# Mutating a nanobody against Gp12 protein

The target, Gp12 protein: MKITVKGKQYDSGKMLFDKYDVYTKARNKLAEKELFNSDDINLMIDTLVFIFDNKFTAKDIKSEMDISDIIFNFSSVDIEIAGKSNDKAFKASAGFMKGKKFKR

The starting nanobody, numbered sequentially along its chain: EVQLVESGGGLVQPGGSLRLSCAASGFTFLVHLMSWVRQAPGKGLEWIGRIFNEENLKYNPSLKSLVTISRDNSKNTLYLQMNSLRAEDTATYYCATRRLFTKGPPKIYWGQGTTVTVSS

A model of the two together, with the target as the first chain:
Amino acid sequence: MKITVKGKQYDSGKMLFDKYDVYTKARNKLAEKELFNSDDINLMIDTLVFIFDNKFTAKDIKSEMDISDIIFNFSSVDIEIAGKSNDKAFKASAGFMKGKKFKR
Amino acid sequence: EVQLVESGGGLVQPGGSLRLSCAASGFTFLVHLMSWVRQAPGKGLEWIGRIFNEENLKYNPSLKSLVTISRDNSKNTLYLQMNSLRAEDTATYYCATRRLFTKGPPKIYWGQGTTVTVSS
Repeated sequence: MKITVKGKQYDSGKMLFDKYDVYTKARNKLAEKELFNSDDINLMIDTLVFIFDNKFTAKDIKSEMDISDIIFNFSSVDIEIAGKSNDKAFKASAGFMKGKKFKR
Repeated sequence: EVQLVESGGGLVQPGGSLRLSCAASGFTFLVHLMSWVRQAPGKGLEWIGRIFNEENLKYNPSLKSLVTISRDNSKNTLYLQMNSLRAEDTATYYCATRRLFTKGPPKIYWGQGTTVTVSS
């Protein structure tokens, strides 16, 4: 996974267990939330710093990255880890819901 | 309440272009994976593609040359640009959404659809 911080591009490398574990703990705390407070945003930032091997700091992100971009970059980790599974689940749901529209 | 409203459908001549929009409300757009799907009359659903951001954009290979998916997070809006339209692109076009960061299977929400007719 790649991220741009202060005009430089970084690569997270392999998603080995320690990175997966840190991400999964953050994901579980953020699951089902519709609003993110400052503690939630700090959790996203700290998770990104760890996943990118501390090649940049939380201060680097906080000084220049828009809140929406922080959320967007953190969310991209989920797709990197679960991308094939997410696509498969969507295609199965689309087949099951053929020709229908749903609102909750 | 999750709401998705497609618009921009209508009658268009073969070879023409059309941009569809999907207005989203009732959820945090930034953490949702957005998709386009279509259904031609008498046919099954055909997946067009999905977008989260520029690095997480995927198309149906058979449609990749005909369509462009984009999103504007400041407007909570998903777009589908279609070019060089053919009669076989006549369909109802749906947007769909699912939240990231779920522990179980994601719940998928669908719009009502907008109809595109490609005819002389």

Every structure described here, and every gain, loss or lack of change in binding, is computed rather than measured.

## Step 1: F52->Y and I108->Y

In the binder's CDR2, F52 lies against target F72, S75, S76 and I79, while I108 in CDR3 touches target F90 and S93. With both mutated to tyrosine, predicted affinity is higher, and this becomes the working design.

The pose shifts. Y52 keeps target F72 and hydrogen-bonds to the S68 backbone, and Y108 covers target A89, F90 and S93. Either mutation could account for the gain.

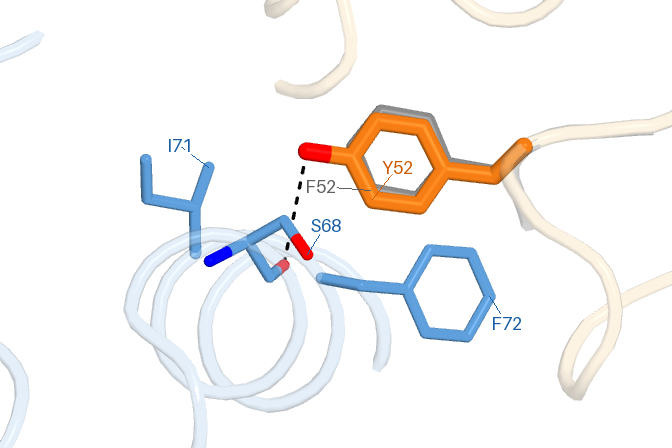
F52->Y beside target S68, I71 and F72, with the old binder laid onto the new pose, the old side chain gray, the new one orange and target residues blue. Each close-up shows one of several predicted models, with close polar atoms joined by dashes; the text goes by what most predictions agree on, which may be fewer bonds.

## Step 2: Y52->F

This reversal removes the hydroxyl from a ring that contacts target S68 and F72. Predicted binding is essentially unchanged, so Y52 stays.

F52 gives up the hydrogen bond and rests on target F72, S75 and I79. Either ring seems to serve, which points to Y108 as the likely source of the earlier gain.

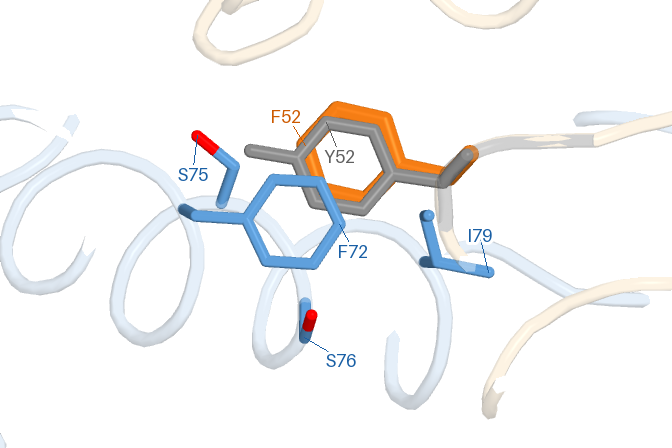
Y52->F near target F72, S75, S76 and I79, with the old binder laid onto the new pose.

## Step 3: P105->R

P105 in CDR3 has no lasting contact with the target. Arginine leaves predicted affinity about the same, and proline is retained.

R105 reaches target A89, but a methyl group offers its charge no partner, perhaps explaining why the contact adds little.

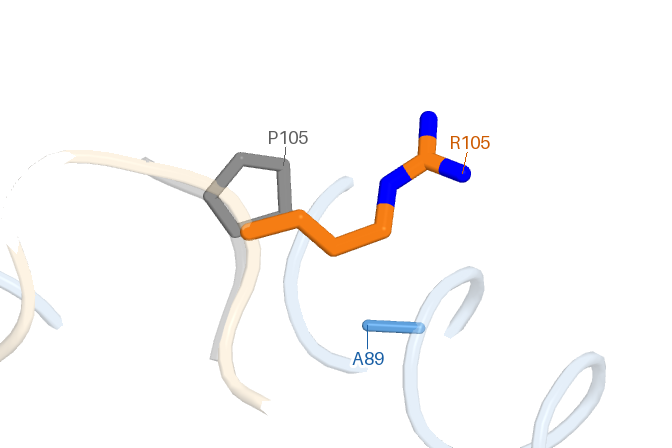
P105->R beside target A89.

## Step 4: K107->Q

K107, also in CDR3, has no steady target partner. Replacing it with neutral glutamine is expected neither to help nor to hurt, and the working design keeps lysine.

Q107 finds no partner either, so the charge here appears dispensable.

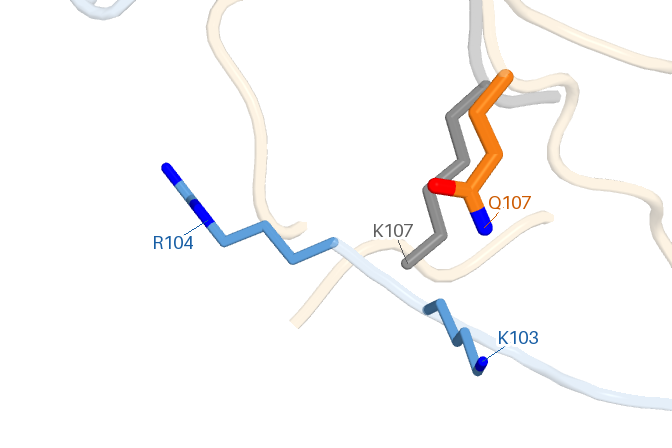
K107->Q with target K103 and R104.

## Step 5: K107->W

The same unengaged lysine now becomes tryptophan. Predicted binding is sharply reduced, and the mutation is dropped.

The complex cannot be modelled reliably, so contacts do not explain the loss. Since flexible lysine and glutamine both fit, a rigid, bulky ring may disturb the loop or crowd the target.

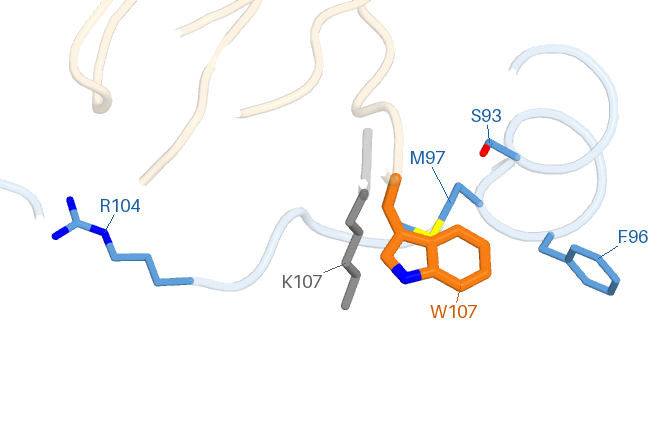
K107->W with target S93, F96, M97 and R104.

## Step 6: F101->L

F101 in CDR3 sits among target R27, L30, A31, F36, F74 and S75. Leucine is expected to help, and it joins the working design.

L101 touches target R27, F74, S75 and D78, and its backbone hydrogen-bonds to D78. A smaller hydrophobic side chain may let the loop settle against these helices while still covering nonpolar surface.

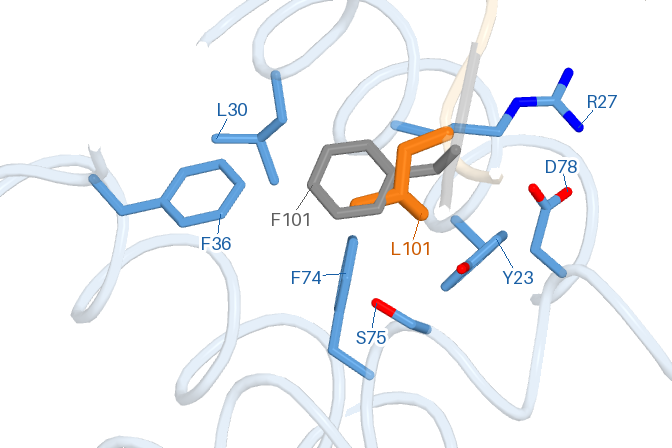
F101->L among target Y23, R27, L30, F36, F74, S75 and D78.

## Step 7: K103->R

The binder's K103, in CDR3, rests against target N28 and A31. With arginine, predicted affinity holds about level, so lysine remains.

R103 keeps both contacts and adds a hydrogen bond to the target N28 backbone. Such a bond must compete with water, which may leave little net benefit.

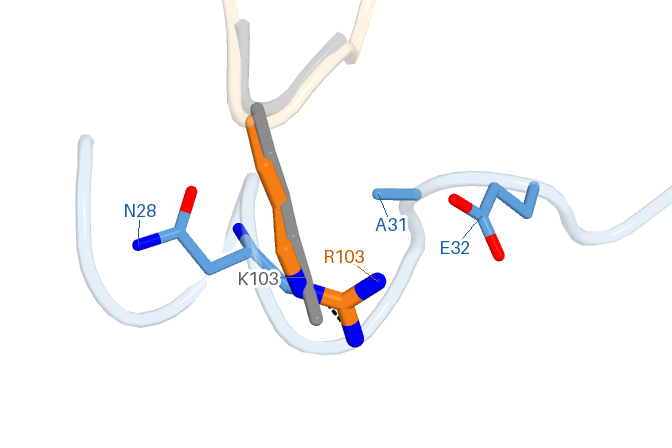
K103->R beside target N28, A31 and E32.

## Step 8: R99->Y and Y108->F

In CDR3, R99 touches target E32 and hydrogen-bonds to the K33 backbone, while Y108 lies on target A89, F90 and S93. Predicted affinity is much lower for the double mutant, and neither change is kept.

No dependable pose emerges. Losing arginine's charge beside an acidic residue could matter, as could losing the Y108 hydroxyl, but the effects cannot be separated.

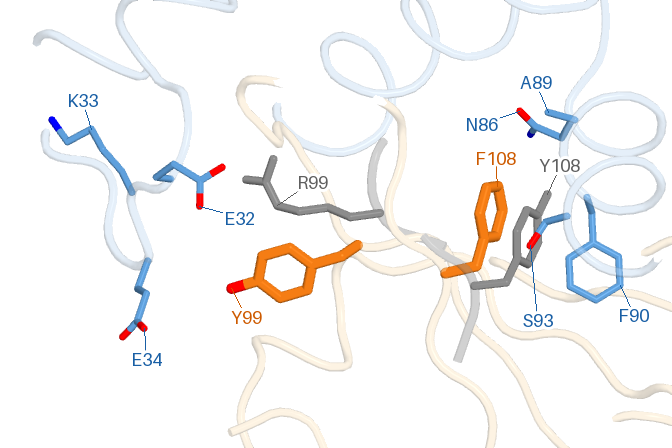
R99->Y and Y108->F with target E32, K33, E34, A89, F90 and S93.

## Step 9: Y108->S

Here Y108 alone changes, exchanging the ring that covers target A89, F90 and S93 for a short polar group. This is expected to hurt considerably, so tyrosine stays.

S108 hydrogen-bonds to target S93 but loses the packing. The pose shifts, and binder V31 and R99 lose their contacts with target F36 and K33. A small polar residue apparently cannot replace the broad nonpolar surface of a ring.

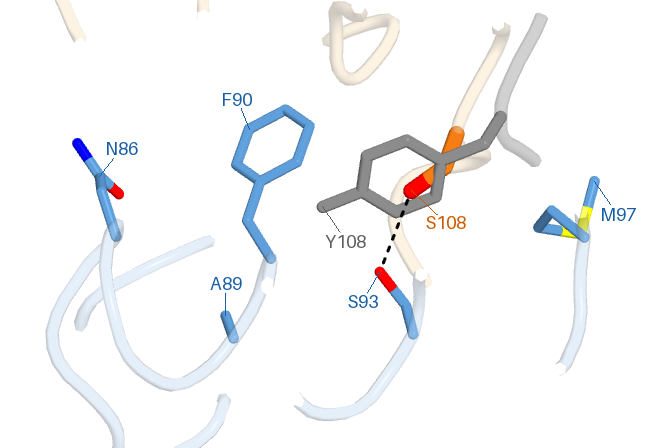
Y108->S with target N86, A89, F90, S93 and M97.

## Step 10: L30->E

The binder's L30, in CDR1, touches target S68. Glutamate greatly reduces predicted binding and is discarded.

E30 makes no stable contact, and binder V31 and R99 again let go of target F36 and K33. One possible cause is the added negative charge, since target S68 neighbours the acidic D69, but the contacts do not establish this.

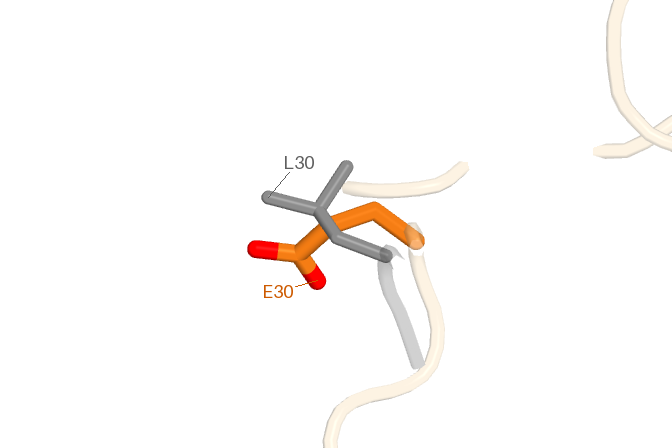
L30->E, with the old binder laid onto the new pose and no target residue close enough to draw.

## Step 11: E54->N

E54 in CDR2 has no steady hold on the target. With the shorter, neutral asparagine, predicted binding is improved, and N54 is carried forward.

N54 lies against target S68, D69 and F72 and hydrogen-bonds to D69. Its amide can donate a hydrogen bond to a carboxylate that glutamate would repel, a plausible reason for the gain. Elsewhere, binder N53 bonds to the target S68 backbone and binder R99 forms salt bridges with target E32 and E34, although binder L30 loses its contact.

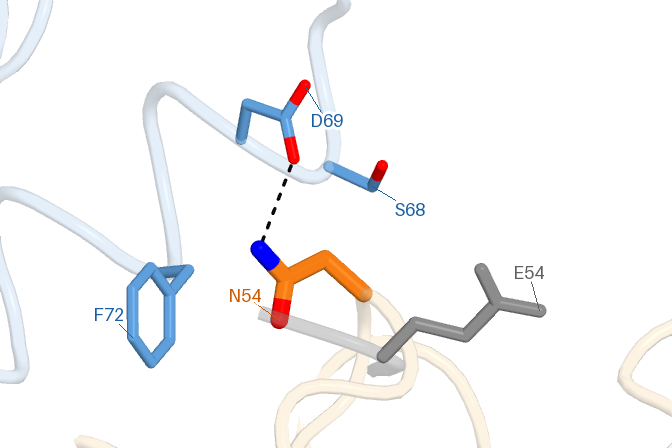
E54->N beside target S68, D69 and F72, with the old binder laid onto the new pose.

## Step 12: V31->I and T102->S

V31 in CDR1 contacts target F36, while T102 in CDR3 only grazes target R27, A31, E32 and D78. Together the mutations give higher predicted affinity, and both enter the working design.

The larger I31 reaches target E34 as well as F36, and the S102 backbone hydrogen-bonds to target R27. Fuller packing, a loop freed of threonine's branch, or both may be responsible.

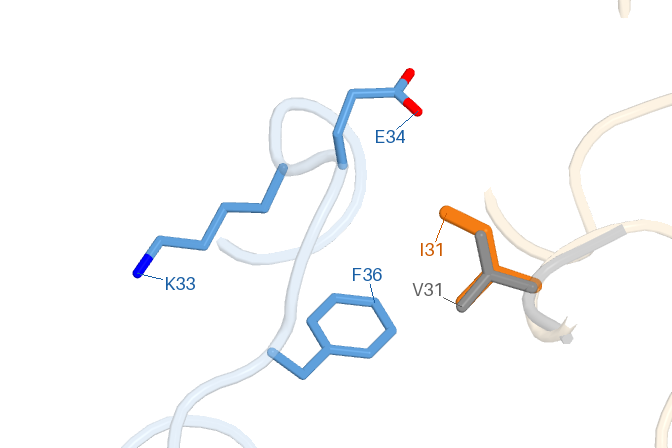
V31->I beside target K33, E34 and F36.

## Step 13: N54->D

N54, which touches target S68 and F72 and bonds to D69, becomes an acid of almost identical shape. Predicted affinity is far lower, so asparagine is retained.

D54 still touches target S68 and F72, but the hydrogen bond gives way to two neighbouring negative charges. Repulsion from target D69 is the likely cause, consistent with glutamate also faring worse than asparagine.

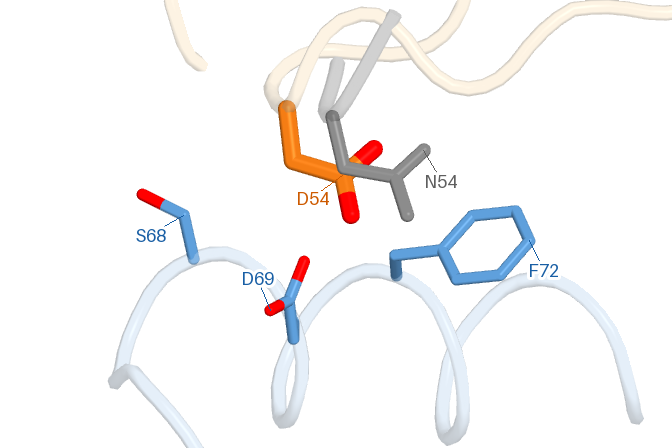
N54->D beside target S68, D69 and F72.

## Step 14: Y52->T and N54->L

In the working design, Y52 rests on target F72 and I79, and N54 bonds to target D69. Mutating both CDR2 residues is expected to hurt badly, and the pair is set aside.

There is no trustworthy pose to inspect. Threonine removes an aromatic ring and leucine removes a hydrogen-bond donor, and either loss could be decisive.

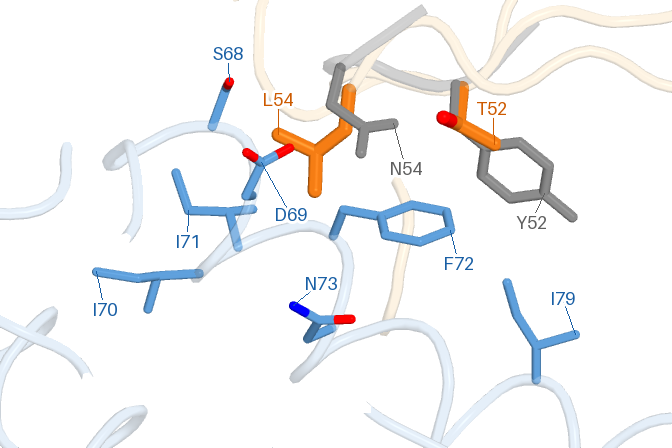
Y52->T and N54->L near target S68, D69, F72 and I79, with the variant laid onto the earlier design's pose.

## Step 15: K103->Y and P105->Q

Binder K103 now touches target N28 and forms a salt bridge with E32, while binder P105 only brushes target S85 and A89. Predicted binding is strongly reduced by these CDR3 mutations, and neither is adopted.

The binder's placement becomes uncertain. Because position 105 accepted arginine earlier, suspicion falls on the lost charge at 103, though this step does not isolate it.

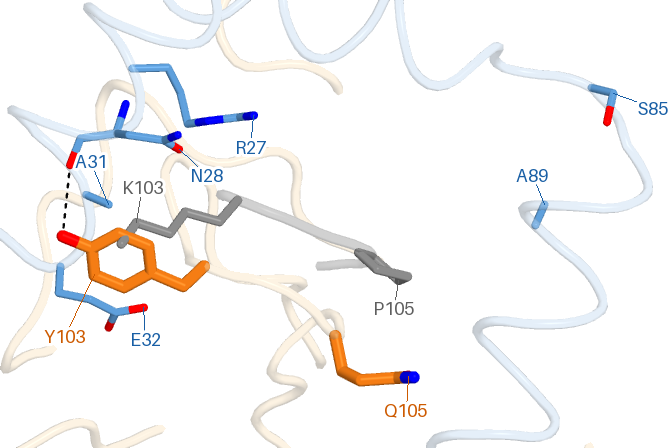
K103->Y and P105->Q with target R27, N28, A31, E32, S85 and A89.

## Step 16: I31->V and L101->T

I31 in CDR1 contacts target E34 and F36, and L101 in CDR3 nestles among target L30, A31, F74 and S75. With both side chains shortened, predicted affinity is much lower, and the working design stands.

No reliable pose is available. Valine served at 31 in earlier designs, so polar threonine in a largely hydrophobic site is the likelier cause, although it is not tested alone.

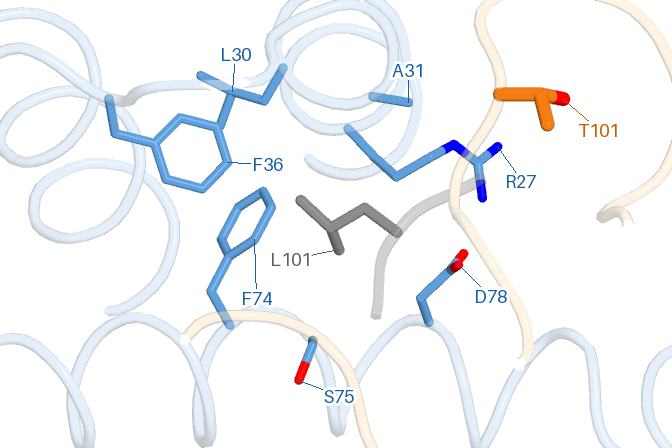
L101->T among target L30, A31, F74 and S75, with the variant laid onto the earlier design's pose.

## The final design and what the predictions favor

The best design overall carries V31->I, F52->Y, E54->N, F101->L, T102->S and I108->Y. Its predicted affinity is much higher than that of the start, and its interface is modelled with moderate confidence.

Final sequence: EVQLVESGGGLVQPGGSLRLSCAASGFTFLIHLMSWVRQAPGKGLEWIGRIYNNENLKYNPSLKSLVTISRDNSKNTLYLQMNSLRAEDTATYYCATRRLLSKGPPKYYWGQGTTVTVSS

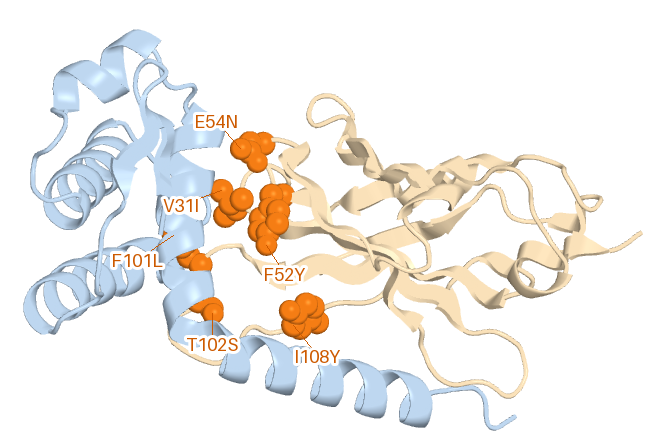
The whole final complex, with the target pale blue, the binder pale orange and side chains that differ from the start as orange spheres.

The predictions favor hydrophobic cover at several sites. The target helix bearing F90, A94 and M97 takes a large ring at binder position 108, supported by framework V37, L45, W47 and W110. The patch around target F74 prefers leucine to phenylalanine at 101. Target F72 accepts either tyrosine or phenylalanine at 52, and target F36 pairs with a branched aliphatic residue at 31.

Around these sites, the predictions favor a neutral hydrogen-bond donor at binder position 54, facing target D69, and positive side chains at 99 and 103, facing target E34 and E32, though those charges are removed only in paired mutations. They argue against acids at binder positions 30 and 54, tryptophan at 107, and small polar residues at 108 and probably 101.